# Fitting a Three-Helix Minibinder to an Immunity Protein

## The target surface and the starting design

The target is immunity protein 53 of a polymorphic toxin system, from Actinomycetes. Immunity proteins protect bacteria from toxins made by themselves or their kin. Everything here is computed, not measured: the complexes are modelled, and each mutant is judged from its modelled interface.

Target sequence: MMDRVIDLDRAAAEIVARAAVWTEVGLGVSPVTWRDGRTAWPYRLENDRALITDPDSLGLRVHGPDGEAELVLVLYRGGWADLDLLIADEIVVEVATVETPDAFGAFLDAVMTRFLGAPSESGTITP

Starting binder sequence: MAKRVEFELRTQVKEYGLTVEEAEELAEEALPIYAVKYGLTEEEVEEIREAVLEAAEELEARR

In silico complex, binder last:
């Protein structure tokens, strides 16, 4: 079995605790996705945690208020997260170490602050 | 559209935890479809393919 640095169920609780606030400020929050270990192909992403025996990662996809900006975050049980942002037709890719649920909560707060603070520039260009 | 397609495929590599071989298969299947649908140039298709494979290589390096 691969190392289990962070408890993904506790990490998911950090998302659940925040999702309503994110939705209230206009973000489109998709259901958390779960991936089981590499036990079978084709592998499926699941939203129903009860269908997953041994999660290897969880995923979060968030759309900006106008639907153009998008964030995808994947947290792996090994204690790292991939962050991909699409903002103003530009892709930003980052990797972060996230080894505890509390650290994940702080990471989520920081990421969403960046995402909410990255306005679309289309409204400032007049034809 | 090229950046939107790149983003979608790159993030699928991470969400599904694809190997490099699986990411090659994803790109081979998806890119012709997206190229027709969104009018992507050959250059854009190749850039997206490279980005998809790079994402898979980076993911494998961390395993």
């Amino acid at each position: 079995m691969m190392d289990r640095v962070i408890d993904l169920d506790r990490a998911a609780a950090e998302i659940v605790a925040r999702a309503a606030v994110w939705t209230e400020v206009g973000l489109g929050v998709s259901p958390v996705t779960w991936r089981d270990g590499r036990t079978a192909w084709p592998y499926r992403l699941e939203n129903d945690r009860a269908l997953i025996t041994d999660p290897d990662s969880l995923g979060l996809r968030v759309h900006g208020p106008d639907g153009e900006a998008e964030l995808v975050l994947v947290l792996y049980r090994g204690g790292w997260a991939d962050l991909d942002l699409l903002i103003a037709d530009e892709i930003v890719v980052e990797v972060a170490t996230v080894e505890t649920p509390d650290a994940f909560g702080a990471f989520l707060d920081a990421v969403m602050t960046r995402f909410l603070g990255a306005p679309s520039e289309s409204g400032t260009i007049t034809p | 559209m090229a950046k939107r397609v790149e983003f979608e495929l790159r993030t699928q590599v991470k969400e599904y935890g694809l190997t490099v071989e699986e990411a090659e298969e994803l790109a081979e299947e998806a890119l012709p479809i997206y190229a027709v649908k969104y009018g992507l140039t050959e250059e854009e298709v190749e850039e997206i393919r490279e980005a998809v494979l790079e994402a898979a290589e980076e993911l494998e390096a961390r395993r």

The binder is a 63-residue bundle of three helices. Helix 1 does most of the work, lying against target strands that mix greasy residues with charged ones. At its centre, the binder's Phe7 packs on the target's Leu71, Val72, Leu85, Leu86 and Ile91, and touches Glu70 and Asp84. Charged pairs surround it: Arg4 with Glu70, Glu8 and Glu15 with Arg61, Lys14 with Asp84. Further along, Tyr16 packs on Leu45, while Leu18 in the loop and Glu22 on helix 2 reach Trp41. On helix 3, Leu59 packs on Tyr76, and Arg62 pairs with Asp82 while packing on Trp80 and Val95.

Each mutant below is compared with the reference, meaning the best design so far. Its edits are carried forward only if it becomes the new reference.

## Helix 1 and the C-terminal end

The first mutant combines Glu6Asp and Tyr16Lys on helix 1 with Arg63Leu at the binder's C-terminus. It ranks level with the reference, which stays in place. Asp6 packs on the target's Ile91 just as Glu6 does. Lys16 keeps Leu45, adds Tyr43, and gains a hydrogen bond from its backbone to Arg35. Arg63 sits near the like-charged Arg35, whereas Leu63 packs on Met2 and Trp80. Why these extra contacts bring no predicted gain is not evident from the model.

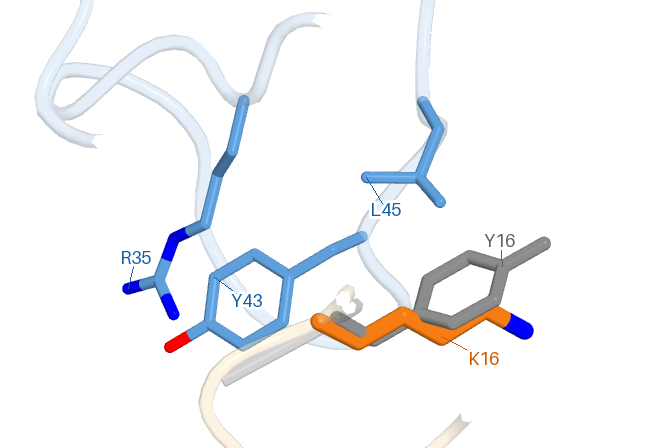
Close-up of Tyr16Lys near the target's Arg35, Tyr43 and Leu45, with the old side chain gray, the new one orange and the target blue. These views use one predicted model apiece and draw its polar contacts as dashes; the text counts only contacts that most of the models share.

Next come Glu15Asp and Tyr16His, near the end of helix 1, and Arg62Val on helix 3. This mutant is expected to be a weaker binder, so the reference is unchanged. Asp15 still pairs with the target's Arg61 but no longer packs on Val72. His16 keeps Leu45 and adds Trp41. The bigger change is at position 62, where Arg62 pairs with Asp82 and packs on Trp80 and Val95, while Val62 only grazes Trp80. Losing a positive charge opposite Asp82 probably contributes, though the three edits are not separated.

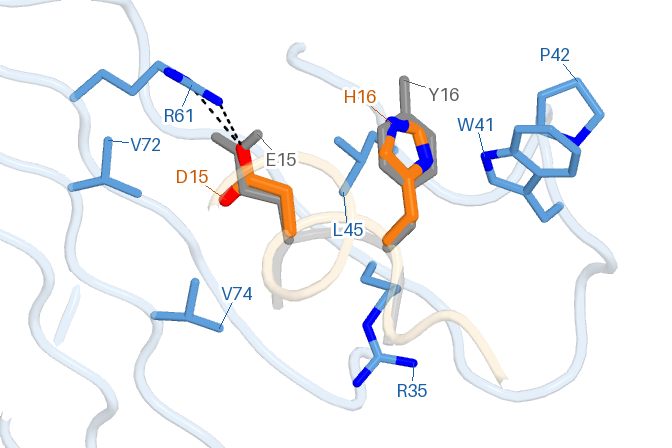
Close-up of Glu15Asp and Tyr16His, with the target's Arg35, Trp41, Leu45, Arg61 and Val72 among the residues drawn.

Another mutant brings together Glu8Asp and Thr11Ile on helix 1 and Arg63Lys at the C-terminus. The result is a predicted loss, and the reference remains. Glu8 forms a salt bridge with the target's Arg61 despite lying near the like-charged Glu70; Asp8 loses the bridge and keeps the unfavorable neighbor. Ile11 still packs on Val72 and Asp84 but gives up Thr11's hydrogen bond to Arg61. Lys63 makes no lasting contact. Asp is shorter than Glu, which may be why it fails to hold Arg61.

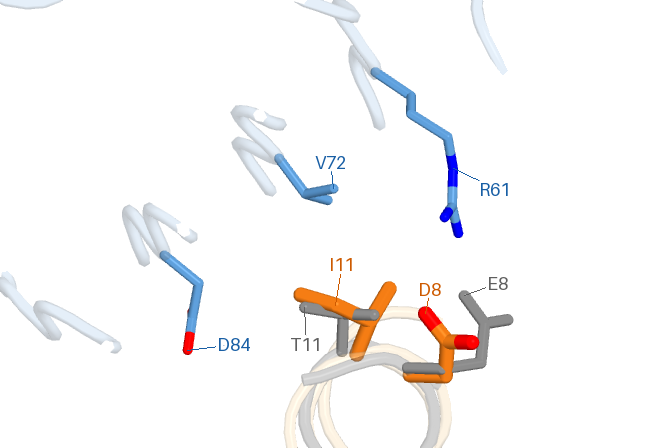
Close-up of Thr11Ile and Glu8Asp beside the target's Arg61, Val72 and Asp84.

## The helix 1 face over the acidic strands

Three helix 1 edits arrive together here: Arg4Asn, Thr11Ala and Lys14Tyr. The mutant ranks higher and becomes the new reference. Arg4 pairs with the target's Glu70, and its side chain hydrogen-bonds to the backbone of Glu68; Asn4 gives up both and only brushes Leu86. Ala11 retains Val72 but drops the contacts with Arg61 and Asp84. Tyr14 exchanges Lys14's salt bridge with Asp84 for a hydrogen bond, still packs on Asp82 and Asp84, and adds Val74. Its aromatic ring may suit Val74 while its hydroxyl suits the acids, but the gain belongs to the trio, not to any one edit.

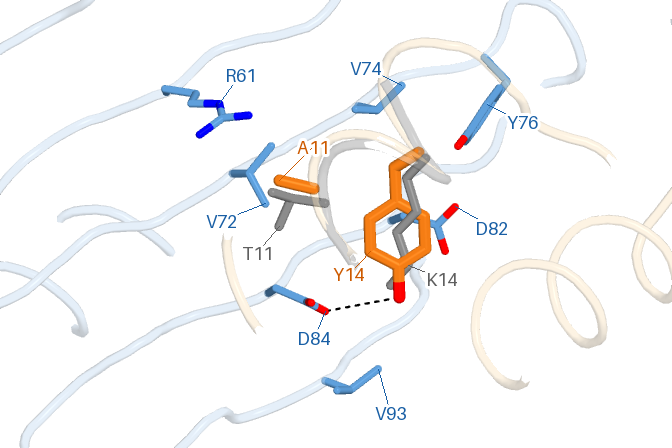
Close-up of Lys14Tyr and Thr11Ala, with the target's Arg61, Val72, Val74, Tyr76, Asp82 and Asp84 among the residues drawn.

On this new reference, Glu6Tyr is paired with Tyr14Asp, both on helix 1. A predicted loss follows, and neither edit is kept. Tyr6 packs on the target's Ile91, as Glu6 does. Asp14 keeps the backbone hydrogen bond to Tyr76 but loses the packing on Val74 and the hydrogen bond to Asp84. It also places a negative charge close to Asp82 and Asp84, and that repulsion is a likely part of the loss.

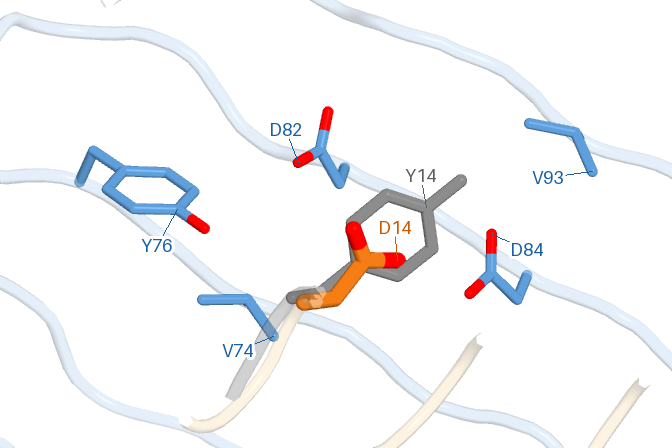
Close-up of Tyr14Asp among the target's Val74, Tyr76, Asp82, Asp84 and Val93.

The following mutant has Phe7Tyr, Glu8Ala and Glu15Gln, all on helix 1. It ranks far lower than the reference, which holds. Tyr7 retains Phe7's packing and even adds hydrogen bonds to the target's Glu70 and the backbone of Val72. Gln15 replaces a salt bridge to Arg61 with hydrogen bonds to Arg61 and Thr33. Ala8, by contrast, touches nothing steadily. Losing Glu8's charge opposite Arg61 may matter, but the contacts do not account for so large a drop.

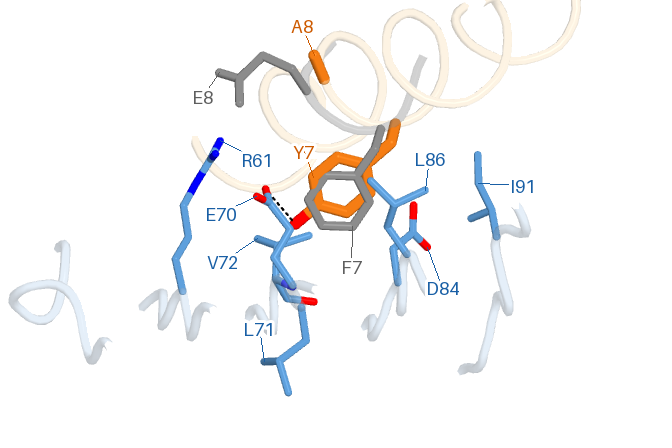
Close-up of Phe7Tyr and Glu8Ala, with the target's Arg61, Glu70, Leu71, Val72, Asp84, Leu86 and Ile91.

Phe7Ile on helix 1, Leu18Gly in the loop and Arg62Gln on helix 3 form the next combination. It is a large predicted loss, and the reference stands. The model does not settle on a reliable placement for this mutant, so its new contacts cannot be read. In the reference, Phe7 fills the greasy centre, Leu18 packs on the target's Trp41, and Arg62 pairs with Asp82. Ile is smaller than Phe and has no aromatic ring, which may weaken the centre, but all three edits are candidates.

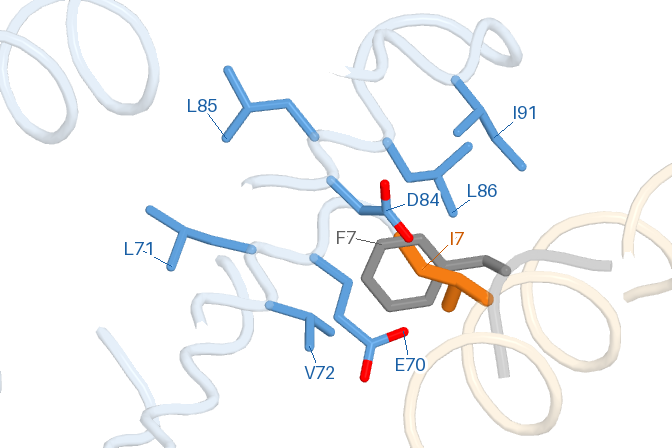
Close-up of Phe7Ile near the target's Glu70, Leu71, Val72, Asp84, Leu85, Leu86 and Ile91.

## Helix 1 from end to end

Now Glu15Phe and Tyr16Phe sit side by side near the end of helix 1, with Leu59Gln on helix 3. This mutant ranks lower, leaving the reference as it was. Phe15 loses the salt bridge to the target's Arg61 but packs widely, on Thr33, Leu45, Gly59, Arg61, Val72 and Val74. Phe16 keeps Trp41 and Leu45, exchanging Arg44 for Tyr43. Gln59 hydrogen-bonds to Tyr76 where Leu59 packs on it. More packing does not bring a better prediction here, and the contacts do not show why.

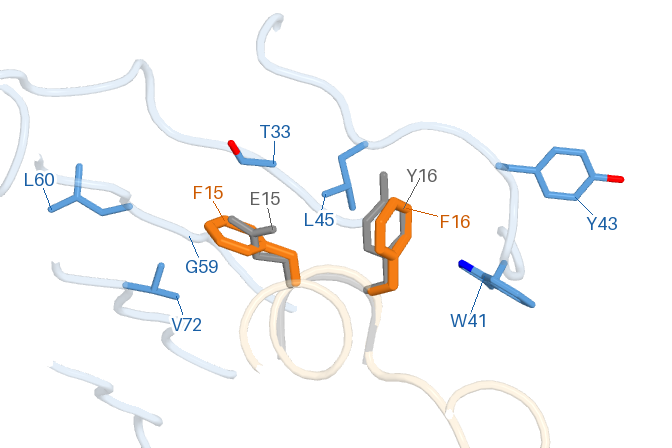
Close-up of Glu15Phe and Tyr16Phe, with the target's Thr33, Trp41, Tyr43, Leu45, Gly59 and Val72 among the residues drawn.

Glu15Ile on helix 1, Glu25Ile on helix 2 and Arg63Trp at the C-terminus make up another mutant. No real change is predicted, so the reference is retained. Ile15 gives up the salt bridge to the target's Arg61 but still packs on Arg61, Leu45 and Val72. Ile25 loses Glu25's contact with Trp41. Trp63 packs on Met2, Arg35, Asp56 and Tyr76, where Arg63 merely sits near the like-charged Arg35. The new greasy contacts may offset the lost ones.

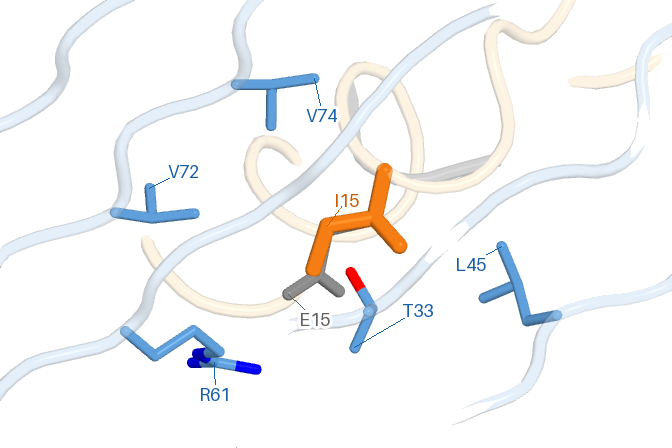
Close-up of Glu15Ile among the target's Thr33, Leu45, Arg61, Val72 and Val74.

Two edits on helix 1, Lys3Asp and Phe7Arg, are tried as a pair. The mutant is expected to be a far weaker binder, and the reference does not move. No dependable arrangement emerges, so only the old contacts can be discussed. Lys3 packs on the target's Asp89 and Ile91, and Phe7 covers the central greasy patch. Arg7 would bring a charge to that patch, a plausible reason for the drop, though Lys3Asp may share the blame.

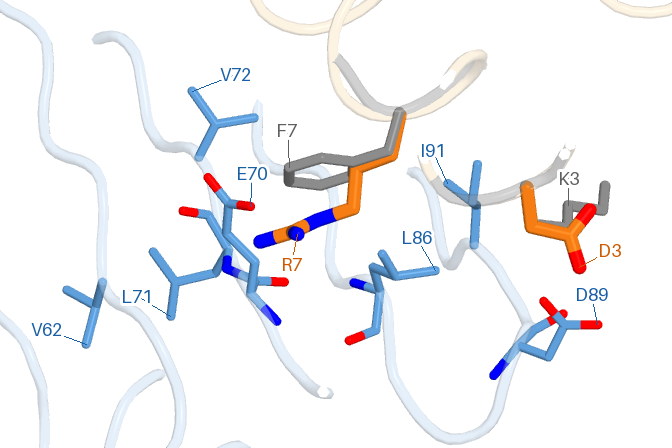
Close-up of Phe7Arg and Lys3Asp, laid onto the earlier design's placement, with the target's Leu71, Val72, Leu86, Asp89 and Ile91 among the residues drawn.

Positive charge is the common feature of Tyr16Arg on helix 1, Gly17Arg in the loop and Glu25Lys on helix 2. Together they rank about even with the reference, which stays. Arg16 keeps the backbone hydrogen bond to the target's Arg35 and packs on Tyr43 and Leu45, losing Trp41 and Arg44. Arg17 forms a salt bridge with Asp56 and packs on Arg35 and Tyr76, while Lys25 still packs on Trp41. The new salt bridge may be offset by crowding more positive charge around Arg35.

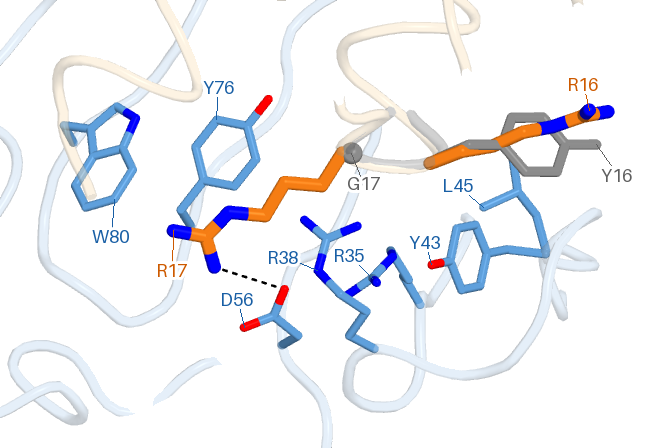
Close-up of Tyr16Arg and Gly17Arg, with the target's Arg35, Tyr43, Leu45, Asp56 and Tyr76 among the residues drawn.

## Helix 1 and its neighbor, helix 2

Asn4Arg on helix 1 joins Gly17Ala in the loop and Glu22His on helix 2. This is a predicted gain, and the mutant becomes the reference. Arg4 restores the starting residue and its contacts: the salt bridge to the target's Glu70, the side-chain hydrogen bond to the backbone of Glu68, and packing on Leu86. Ala17 packs on Arg35, which Gly17 only grazes, and His22 keeps Glu22's place on Trp41. Opposite charges at Arg4 and Glu70 offer a likely reason, but the edits are not tested apart.

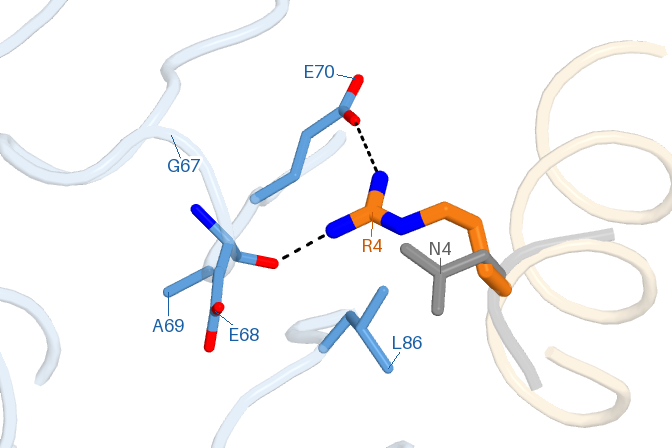
Close-up of Asn4Arg near the target's Gly67, Glu68, Ala69, Glu70 and Leu86.

Glu6Val and Tyr14Trp, both on helix 1, follow. The pair is expected to give a weaker binder, and the reference persists. Val6 packs on the target's Ile91, like Glu6. Trp14 reproduces every contact listed for Tyr14: packing on Val74, Asp82 and Asp84, and hydrogen bonds to Tyr76 and Asp84. Trp's greater bulk may fit less comfortably, but the contacts themselves do not reveal a cause.

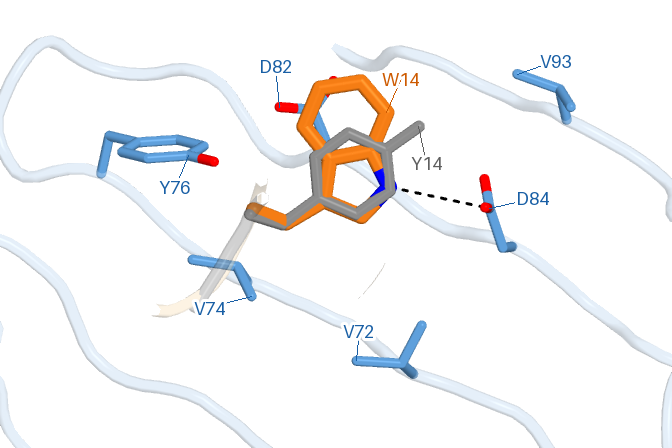
Close-up of Tyr14Trp among the target's Val72, Val74, Tyr76, Asp82, Asp84 and Val93.

Tyr16Glu, at the end of helix 1, is combined with Arg63Ile at the C-terminus. The two designs come out nearly equal, so the reference is kept. Glu16 still packs on the target's Leu45 but loses Tyr43. Ile63 packs on Trp80, where Arg63 barely meets Met2. One contact lost and one gained may roughly cancel.

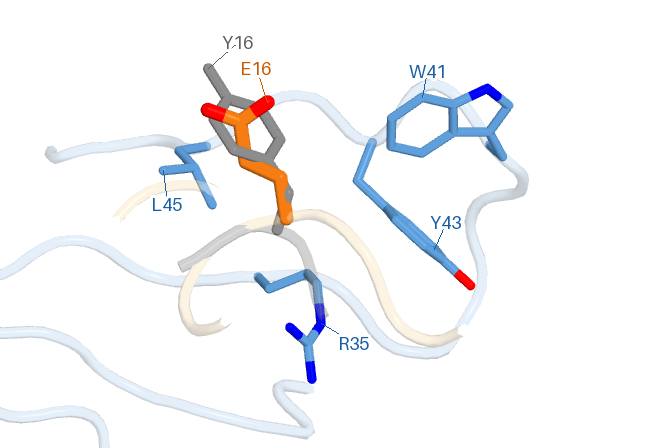
Close-up of Tyr16Glu with the target's Arg35, Trp41, Tyr43 and Leu45.

Lys3Thr, near the start of helix 1, is tested with Leu26Ile on helix 2. The mutant ranks higher and takes over as the reference. Thr3 keeps Lys3's packing on the target's Asp89 and Ile91 and adds a hydrogen bond to Asp89. Ile26 packs on Trp41, whereas Leu26 has no lasting contact. Thr, with both a hydroxyl and a methyl group, may suit an acid beside a greasy residue, though the gain is shared with Leu26Ile.

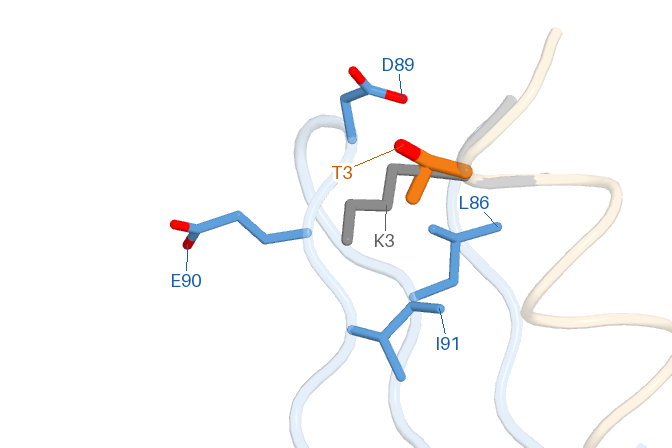
Close-up of Lys3Thr beside the target's Leu86, Asp89, Glu90 and Ile91.

Three more helix 1 edits form a set: Thr3Ser, Arg10Leu and Ala11Glu. A large predicted loss results, and none is adopted. The modelled complex is too uncertain to give new contacts. In the reference, Thr3 hydrogen-bonds to the target's Asp89, Arg10 pairs with Asp84 and packs on Val93, and Ala11 packs on Val72. Leu10 cannot pair with Asp84, which may be part of the problem, but the share of each edit is unknown.

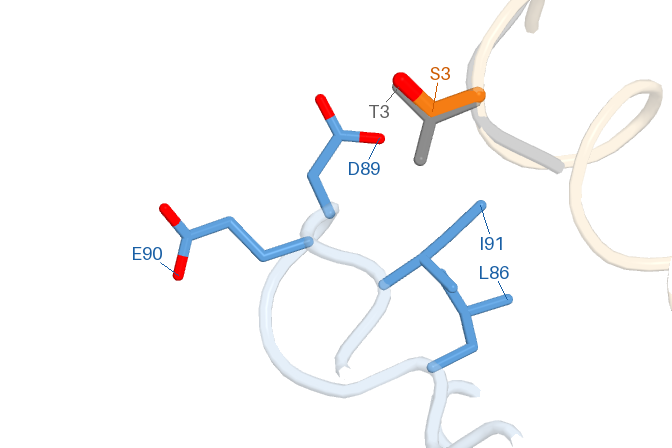
Close-up of Thr3Ser, laid onto the earlier design's placement, with the target's Leu86, Asp89, Glu90 and Ile91.

Finally, Phe7Ile, Glu8Asn and Tyr14Phe change three contact positions on helix 1. The mutant ranks far lower, and the reference survives. Ile7 keeps the target's Val72, Asp84, Leu86 and Ile91 but loses Glu70 and Leu71. Asn8 replaces the salt bridge to Arg61 with a hydrogen bond. Phe14 keeps most of the packing but loses Val72 and the hydrogen bond to Asp84. Weaker polar pairing and a smaller central side chain may add up, with no way to divide the loss.

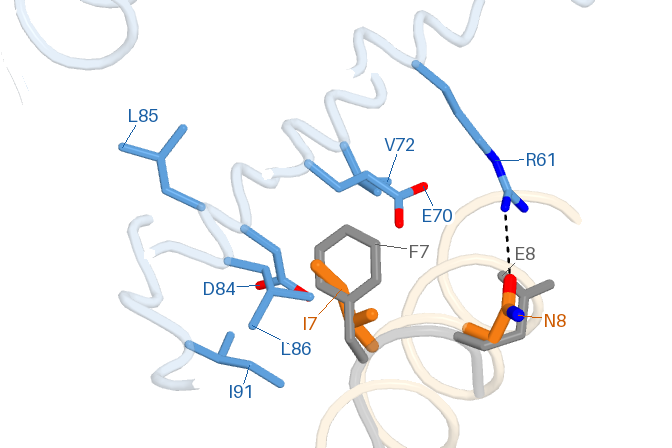
Close-up of Phe7Ile and Glu8Asn, with the target's Arg61, Glu70, Val72, Asp84, Leu86 and Ile91 among the residues drawn.

## The best design

The overall best is the mutant that introduces Lys3Thr and Leu26Ile. Relative to the start it also carries Thr11Ala, Lys14Tyr, Gly17Ala and Glu22His, with Arg4 back in place. It ranks far higher than the starting design, and its predicted interface is confident.

Final binder sequence: MATRVEFELRAQVYEYALTVEHAEEIAEEALPIYAVKYGLTEEEVEEIREAVLEAAEELEARR

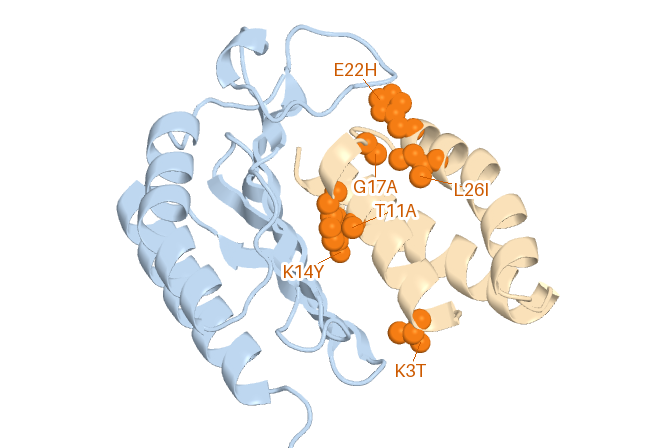
The whole final complex, with the target pale blue, the binder pale orange, and the side chains that differ from the start shown as orange spheres.

## What this target wants from a binder

The predictions favor a large aromatic side chain at the centre of helix 1. Phe7 is the best choice seen: every mutant replacing it, with Tyr, Ile or Arg, falls far behind, though always alongside other edits.

Around that centre, charges should complement the target. Glu8 faces Arg61, and the mutants with Asp, Ala or Asn there all rank lower. Arg62 faces Asp82, and those with Val or Gln also lose. Arg4 suits Glu70, yet its removal once accompanies a gain, so its value is less certain. Arg10 pairs with Asp84, but its only replacement comes in a group.

Position 14 favors Tyr, which combines an aromatic ring with a hydroxyl near Asp82 and Asp84. Asp, Trp and Phe all appear in weaker mutants, and a negative charge there looks especially unsuitable. Small Ala11 against Val72 and Thr3 beside Asp89 belong to the best design; mutants with Ile or Glu at 11, or Asp or Ser at 3, rank lower, again in company.

The edges are more forgiving. Position 16 accepts Lys, Arg or Glu without a clear change, and position 63 accepts Leu, Trp or Ile. On helix 2, His22 and Ile26 pack on Trp41 in the best design, though neither is tested alone. What to avoid, above all, is disturbing the Phe7 centre or placing acids against Asp82 and Asp84. Extra contacts at the rim are no substitute for either.